A three-helix minibinder against reactive intermediate/imine deaminase

The starting design was an 86-residue minibinder whose three helices lay across surface loops of a reactive intermediate/imine deaminase from Actinomycetes. All structures and binding effects described here were computed, and none was measured.

Target sequence: MEKLTSNELPRPAGPYSHVVVANGFAFTAGFGPHDPVTGELPDGIEAQTEAVIRNVERALAAVNLDLSSVVKVTAHLADLADFAAYNRVYERMFPAPYPVRTTVGSQLSGFLVEIDVVAALPQ

Starting binder sequence: QSLADRIRERAQEVAEDFRERREERRERGGDEEDEEEDAEEFRDRAARLFAFAERLAEELEDAEDAEEVLDVVERHQHRVFWLLGQ

Predicted starting complex, target first:
């Protein structure tokens, strides 16, 4: 079992890892849409969904994976009315065939979307 | 360590992490023009990070009680949580 941080993200400020590798899977932390240097948020759910997915990509880079390796996505939306807009960006950025997915409404601390993923390492 | 001190320290850590990443790219032989554009972009982003961190730290230092601290956190909540623990 390997617990990692990504060179493309700032060190975690709390007691967590960016990625944990176990039993042929990589599990990421949850990421919001914050700029990895400034913490700034882009405006609106579409830009924030893209920013979140890019932060997930930065985490997967720690294990030399990309979005094509993702098998499971958990997404949290501050407002489920945003689902269609979130889903448009999701469909554009994730390659088919798609991972399994759960999308839920959640109380988020001032941003619109948070995502964590599970990816499969190559055999 | 005060919350304001933690915020300033964390901003320095974030900037140091990315400065080290840029140095590693330079050592691997990056394009000179790309290095100049990257350096300017990094300086701008680091300046925005430090300006926010200092403003936030000053607001926290000016807070006289727990209620005022909570007000500061609520006004900046997404970046406070990002900076300190998420």

Helix 1 followed the target loop from Asn7 to Ala13, helix 2 faced the acidic target residues Asp35 and Glu40, and helix 3 covered the target's His34 to Leu41 stretch along with Ser109 and Gly110. Every mutation below was made in the binder, and each mutant was compared with the reference, the best design up to that point.

The first mutant combined p.His78Ser and p.Trp82Tyr. His78 had contacted target His34, Leu41, Ser109 and Gly110, while Trp82 lay on target His34 and Pro36 through Gly39. The pair was predicted to stabilize the complex and became the reference. Ser78 hydrogen-bonded to target His34 and the Ser109 backbone, and Tyr82 to the Pro36 backbone. Small or ring-borne hydroxyls may suit these loops, whose backbone offers polar partners, although neither mutation could be credited alone.

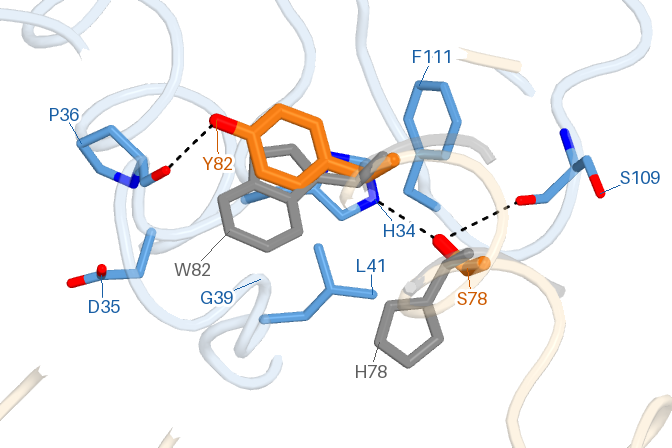
Mutations p.His78Ser and p.Trp82Tyr near target His34, Pro36 and Ser109, with old side chains gray, new ones orange and target residues blue. The close-ups each come from a single predicted structure, whose polar contacts are dashed; the text follows the consensus of the predictions, so the two can differ.

Next, p.Val14Ile enlarged a side chain resting on target Pro10, and p.Glu74Arg reversed a charge with no steady target contact. The predicted effect was strongly negative. No reliable bound arrangement emerged, leaving the cause unclear.

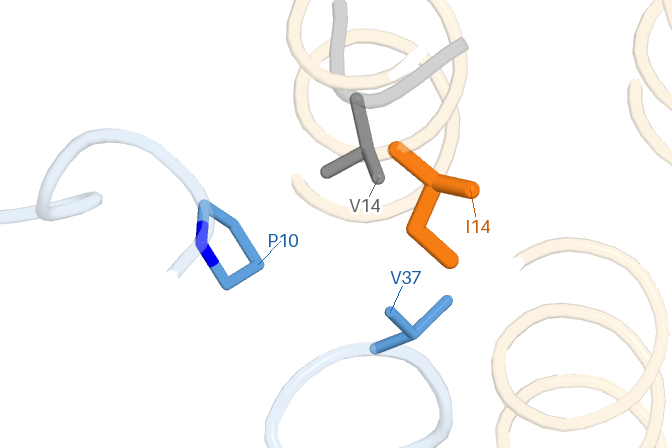
Mutation p.Val14Ile, overlaid on the reference pose, with target Pro10 and Val37.

Mutations p.Glu27Arg and p.Glu35Asp, both outside the interface, accompanied p.Arg45Lys. Arg45 had formed a salt bridge with target Asp35 and leaned on Val37 and Thr38. Predicted binding was essentially unchanged, and the reference stayed. Lys45 kept those contacts, suggesting that either long cation could serve.

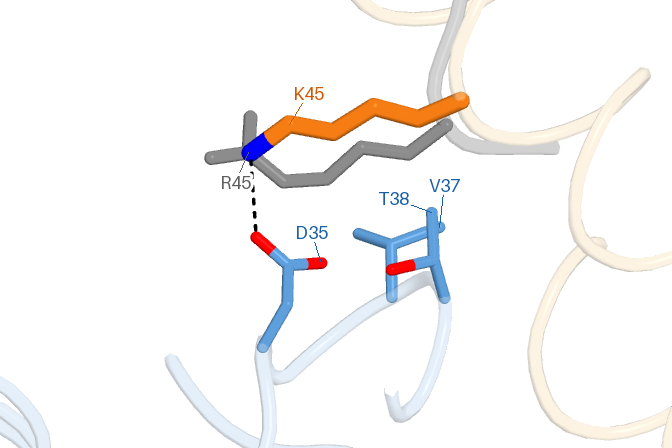
Mutation p.Arg45Lys with target Asp35, Val37 and Thr38.

In the mutant carrying p.Leu49Val and p.Gln77Glu, the old leucine had grazed target Val37 and Thr38, and the glutamine had hydrogen-bonded to target Ser109. These mutations were predicted to destabilize the complex severely, and its geometry became uncertain. Glutamate lacks glutamine's side-chain donor, and valine favors helices less than leucine does, so either might have contributed.

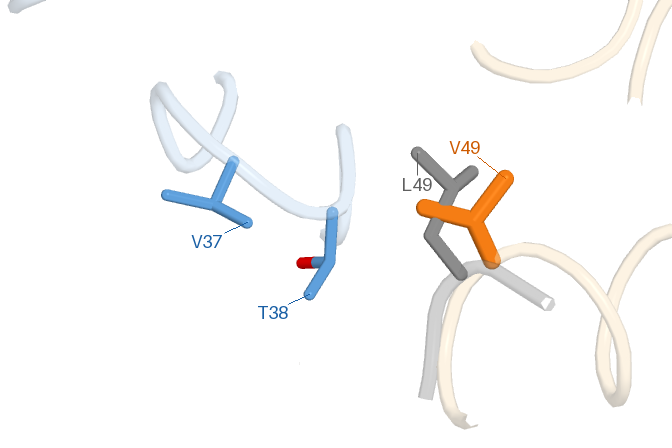
Mutation p.Leu49Val with target Val37 and Thr38.

Both arginines changed by p.Arg10His and p.Arg21Trp had bonded to target backbone: Arg10 at Arg11, and Arg21 at Ser6, Asn7 and Leu9. Binding was predicted to weaken greatly. His10 made no steady contact, and Trp21 only brushed target Asn7. The rings probably could not match arginine's reach and its several hydrogen-bond donors.

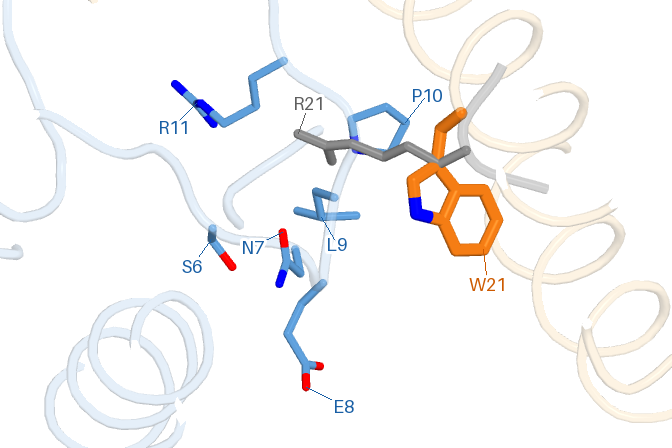
Mutation p.Arg21Trp beside target Ser6 through Arg11.

The same backbone-binding arginines were replaced in p.Arg10Gln with p.Arg21Leu. Here too the predicted effect was strongly negative, and the binder could not be placed with confidence. Glutamine is shorter and neutral, and leucine's side chain cannot hydrogen-bond, which plausibly loosened helix 1.

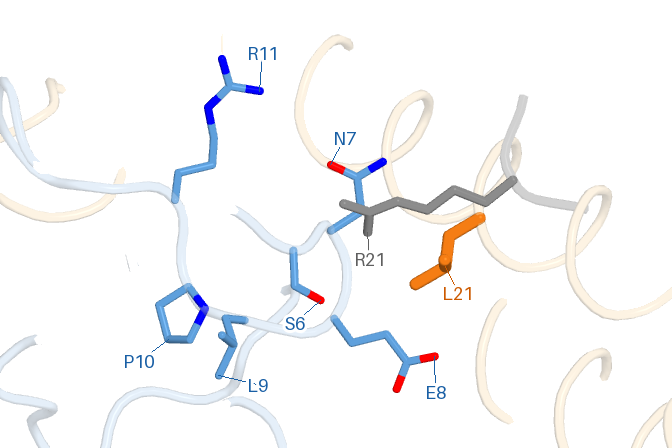
Mutation p.Arg21Leu beside target Ser6 through Arg11.

Another mutant joined p.Val73Ile, away from the target, to p.Ser78His and p.Tyr82Phe, which removed hydroxyls bonded to target His34, Ser109 and Pro36. It was predicted to weaken binding. His78 and Phe82 both packed against the target, but the bonds to Ser109 and Pro36 disappeared, as did that from binder Arg79 to the target Thr38 backbone. Packing apparently did not make up for the lost polar contacts.

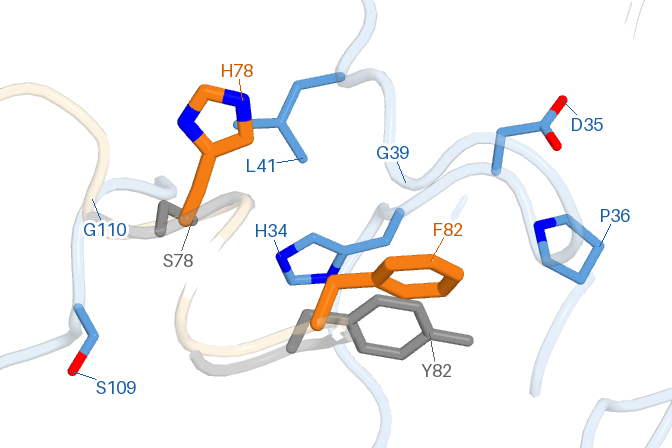
Mutations p.Ser78His and p.Tyr82Phe near target His34, Pro36 and Ser109.

With p.Arg10Phe, p.Ala46Val and p.Arg48Lys, the residues replaced were the arginine bonded to target Arg11, an alanine skimming target Val37, and an arginine paired with target Glu40. Major destabilization of the complex was predicted, with no dependable binding geometry. Phenylalanine could not supply Arg10's hydrogen bond, though the other mutations may also have mattered.

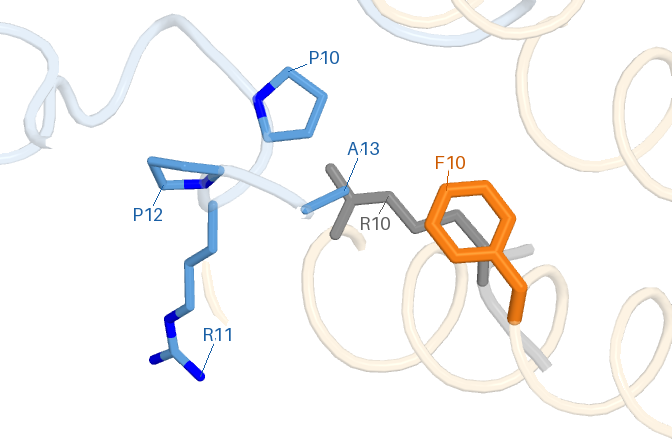
Mutation p.Arg10Phe, overlaid on the reference pose, with target Pro10 through Ala13.

Mutations p.Ser78Thr, p.Tyr82Leu and p.Leu83His all fell in helix 3. Ser78 and Tyr82 had bonded to the target's His34 loop, which Leu83 approached only lightly. The predicted effect was negative and large, and no convincing complex formed. Loss of the tyrosine's ring and hydroxyl was one possible cause.

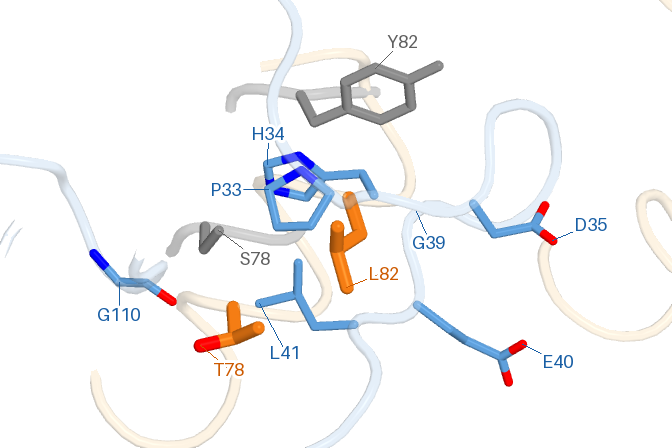
Mutations p.Ser78Thr and p.Tyr82Leu, overlaid on the reference pose, near target His34, Gly39 and Gly110.

The combination of p.Arg21Leu, p.Tyr82His and p.Leu84Phe altered the backbone bonds around target Asn7 and at Pro36, plus a faint contact with target Ala13. It was predicted to weaken binding sharply. Leu21 merely packed on target Asn7 and Glu8, His82 touched only His34, and Phe84 stayed peripheral. Losing backbone bonds on both loops was the likely cost.

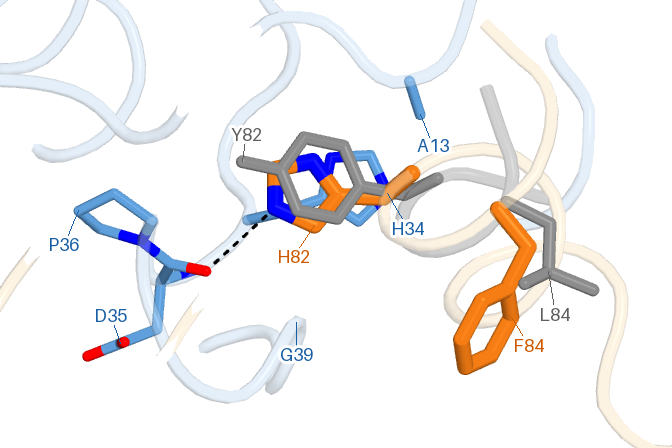
Mutations p.Tyr82His and p.Leu84Phe near target Ala13, His34 and Pro36.

Marginal contacts were changed by p.Ala46Tyr, near target Val37, p.Leu83Asn, near Ala13 and Val37 to Gly39, and p.Gly85Ile, near Ala13 to Pro15. Together they were predicted to destabilize the complex greatly. The binder's placement was unresolved, so crowding by the larger residues remained conjecture.

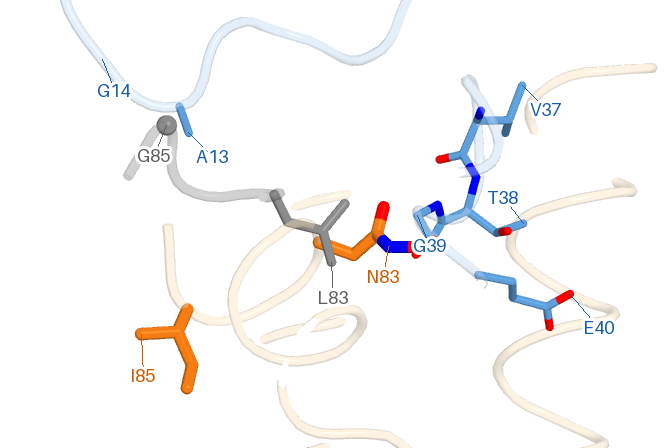
Mutations p.Leu83Asn and p.Gly85Ile near target Ala13, Gly14 and Val37 through Glu40.

Mutation p.Arg10Tyr, at the bond to the target Arg11 backbone, was paired with p.Arg45Lys, at the bridge to target Asp35. Much weaker binding was predicted, without a trustworthy pose. Because Lys45 had been tolerated earlier, the loss of Arg10 was the likelier cause.

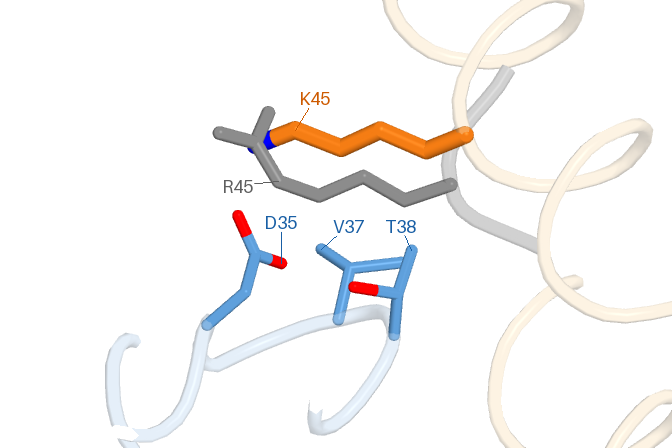
Mutation p.Arg45Lys with target Asp35, Val37 and Thr38.

The leucines replaced in p.Leu49Phe and p.Leu84Met had only skirted the target, the former at Val37 and Thr38 and the latter at Ala13. Their replacement had a strongly negative predicted effect and left the docking uncertain. Such light contacts did not explain the result.

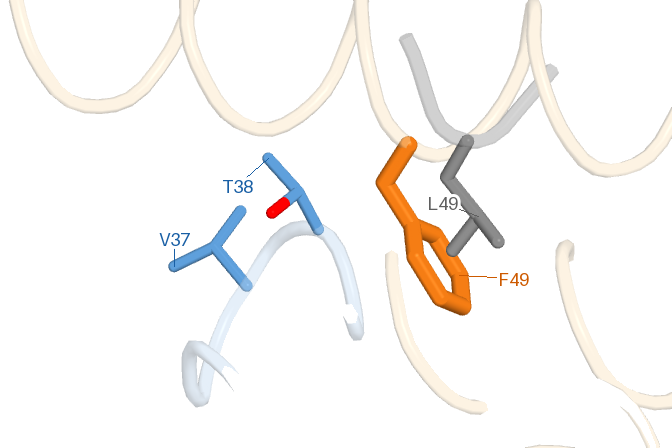
Mutation p.Leu49Phe with target Val37 and Thr38.

A further mutant brought together p.Val14Ile, against target Pro10, p.Arg45Lys, opposite target Asp35, and p.Val80Ile, with no steady target contact. It was predicted to strengthen binding and became the reference. Ile14 reached both target Pro10 and Val37, Lys45 kept the salt bridge, and binder Glu13 and Asp17 gained interactions with target Arg11. The extra carbon at position 14 may have filled space between the loops, but no mutation was isolated. In hindsight, p.Glu74Arg seemed the likelier liability in the earlier Ile14 mutant.

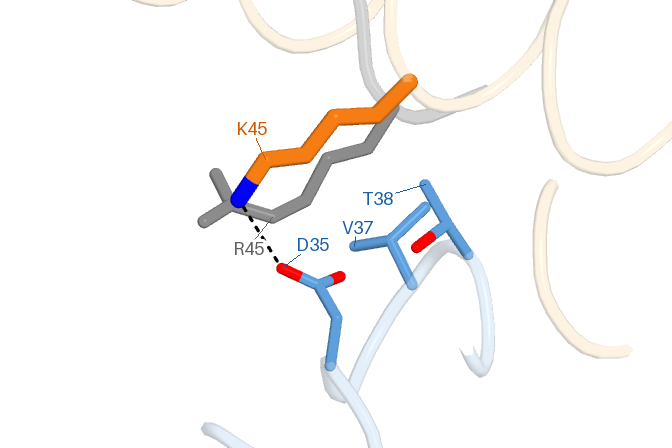
Mutation p.Arg45Lys with target Asp35, Val37 and Thr38.

On this background, p.Arg79Gly and p.Tyr82Trp replaced residues bonded to the target backbone at Thr38 and at Pro36 and Val37, respectively. The complex was predicted to be far less stable, and no clear pose was found. Tryptophan had been accommodated in the starting design, casting more suspicion on glycine, which removes the side chain and tends to loosen a helix.

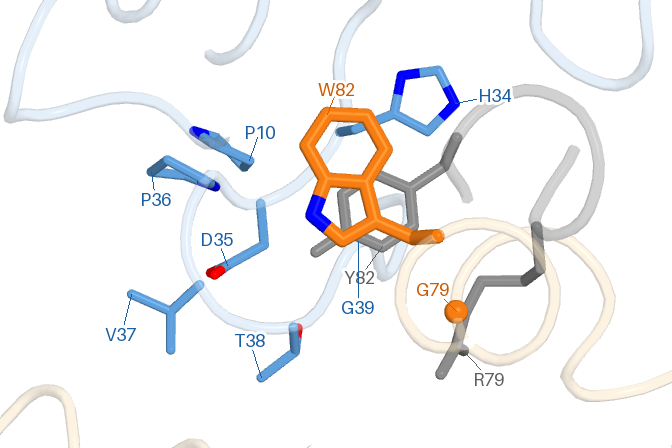
Mutations p.Arg79Gly and p.Tyr82Trp near target His34 through Gly39.

Mutations p.Glu13Tyr and p.Arg21His affected a salt bridge with target Arg11 and backbone bonds to target Asn7 and Leu9. The predicted effect was negative. Tyr13 hydrogen-bonded to Arg11 without the charge pairing, and His21 held Asn7 but not Leu9. These neutral contacts were probably poorer substitutes.

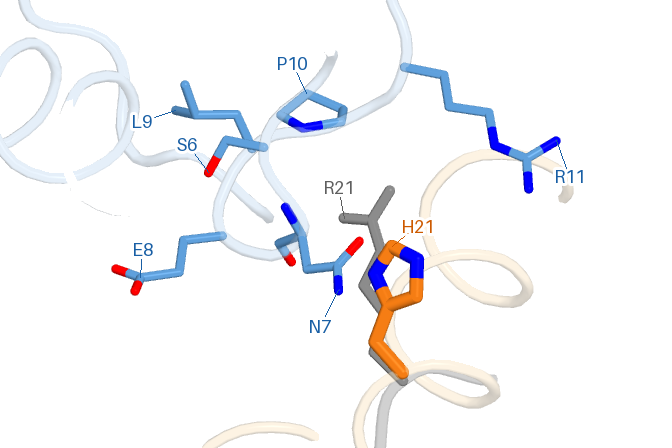
Mutation p.Arg21His beside target Ser6 through Arg11.

In p.Arg21Asn with p.Lys45Met, the affected contacts were the backbone bonds to target Asn7 and Leu9 and the bridge to target Asp35. This mutant was predicted to destabilize the complex. Asn21 reached only Asn7, while Met45 retained the packing on target Val37 and Thr38 but lost Asp35, suggesting that length and positive charge were useful.

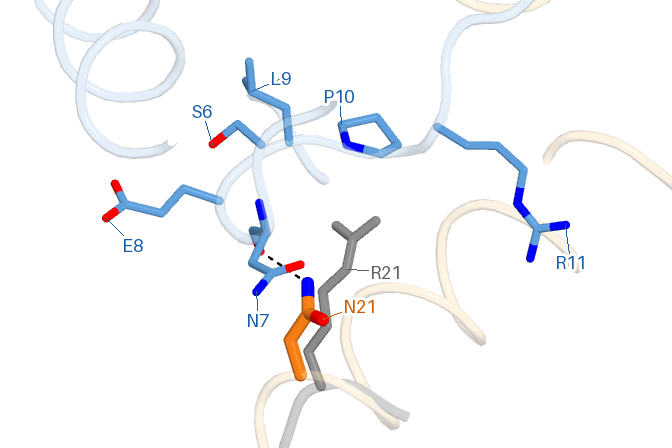
Mutation p.Arg21Asn beside target Ser6 through Arg11.

Mutation p.Glu13Gln neutralized the partner of target Arg11, and p.Arg79Asn shortened the side chain that bonded to target Thr38 and lay on Gly39 and Glu40. A large weakening of binding was predicted, with the pose in doubt. Both amides may have sacrificed favorable electrostatics.

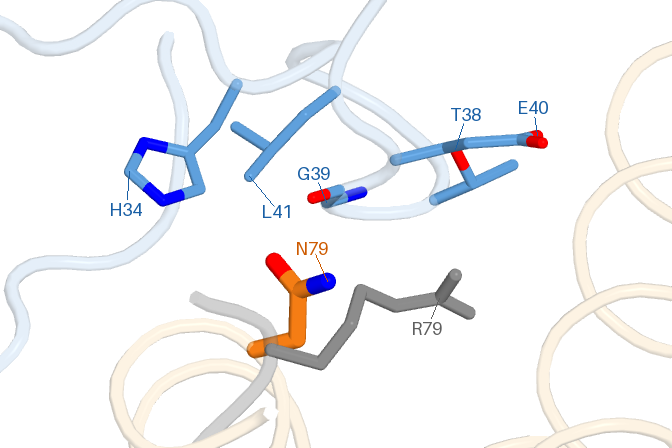
Mutation p.Arg79Asn near target Thr38, Gly39 and Glu40.

Mutations p.Asp34Ala, p.Glu54Asp and p.Val69Ser involved binder residues without steady target contacts. The predicted effect was about neutral, and they were not kept. The new residues also stayed clear of the target, although some contacts shifted elsewhere.

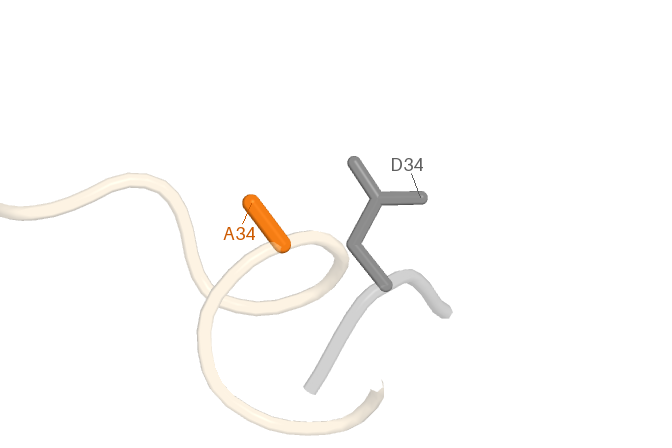
Mutation p.Asp34Ala, with no target residue close enough to be drawn.

The best design overall carried p.Val14Ile, p.Arg45Lys, p.His78Ser, p.Val80Ile and p.Trp82Tyr. It had a confidently modelled interface and was predicted to bind far more strongly than the starting design.

Final binder sequence: QSLADRIRERAQEIAEDFRERREERRERGGDEEDEEEDAEEFRDKAARLFAFAERLAEELEDAEDAEEVLDVVERHQSRIFYLLGQ

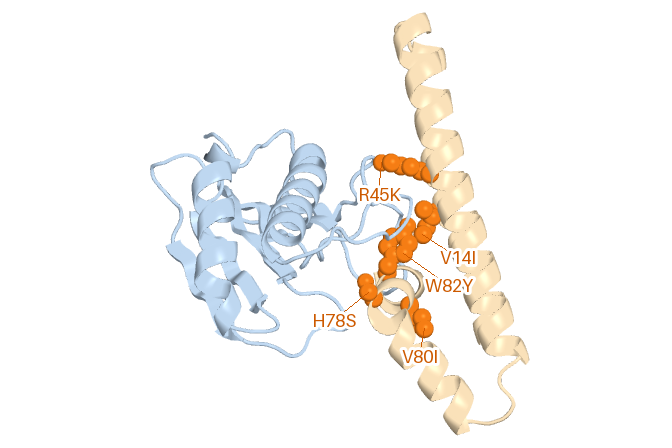
The whole final complex, with the target pale blue, the binder pale orange and side chains that differ from the start shown as orange spheres.

For this target, the predictions favored long or hydroxyl-bearing side chains that hydrogen-bond to loop backbone: binder Arg10 and Arg21 along the target's Asn7 to Arg11 stretch, and Arg79 and Tyr82 along Pro36 to Thr38, with a small serine at 78 beside target His34. They also favored complementary charge, with binder acids at 13 and 17 facing target Arg11, lysine or arginine at 45 facing Asp35, and arginine at 48 facing Glu40. Binder Ile14 and Phe18 provided nonpolar packing on target Pro10 and Val37, while Gln77 and Phe81 covered target Ser109.

The predictions disfavored replacing binder arginines 10, 21 and 79, removing the tyrosine hydroxyl at 82, and neutralizing the salt bridges. Mutants altering the lightly touching positions 46, 49 and 83 to 85 also fared poorly. Since mutations always came in groups, these preferences remained inferences about individual positions.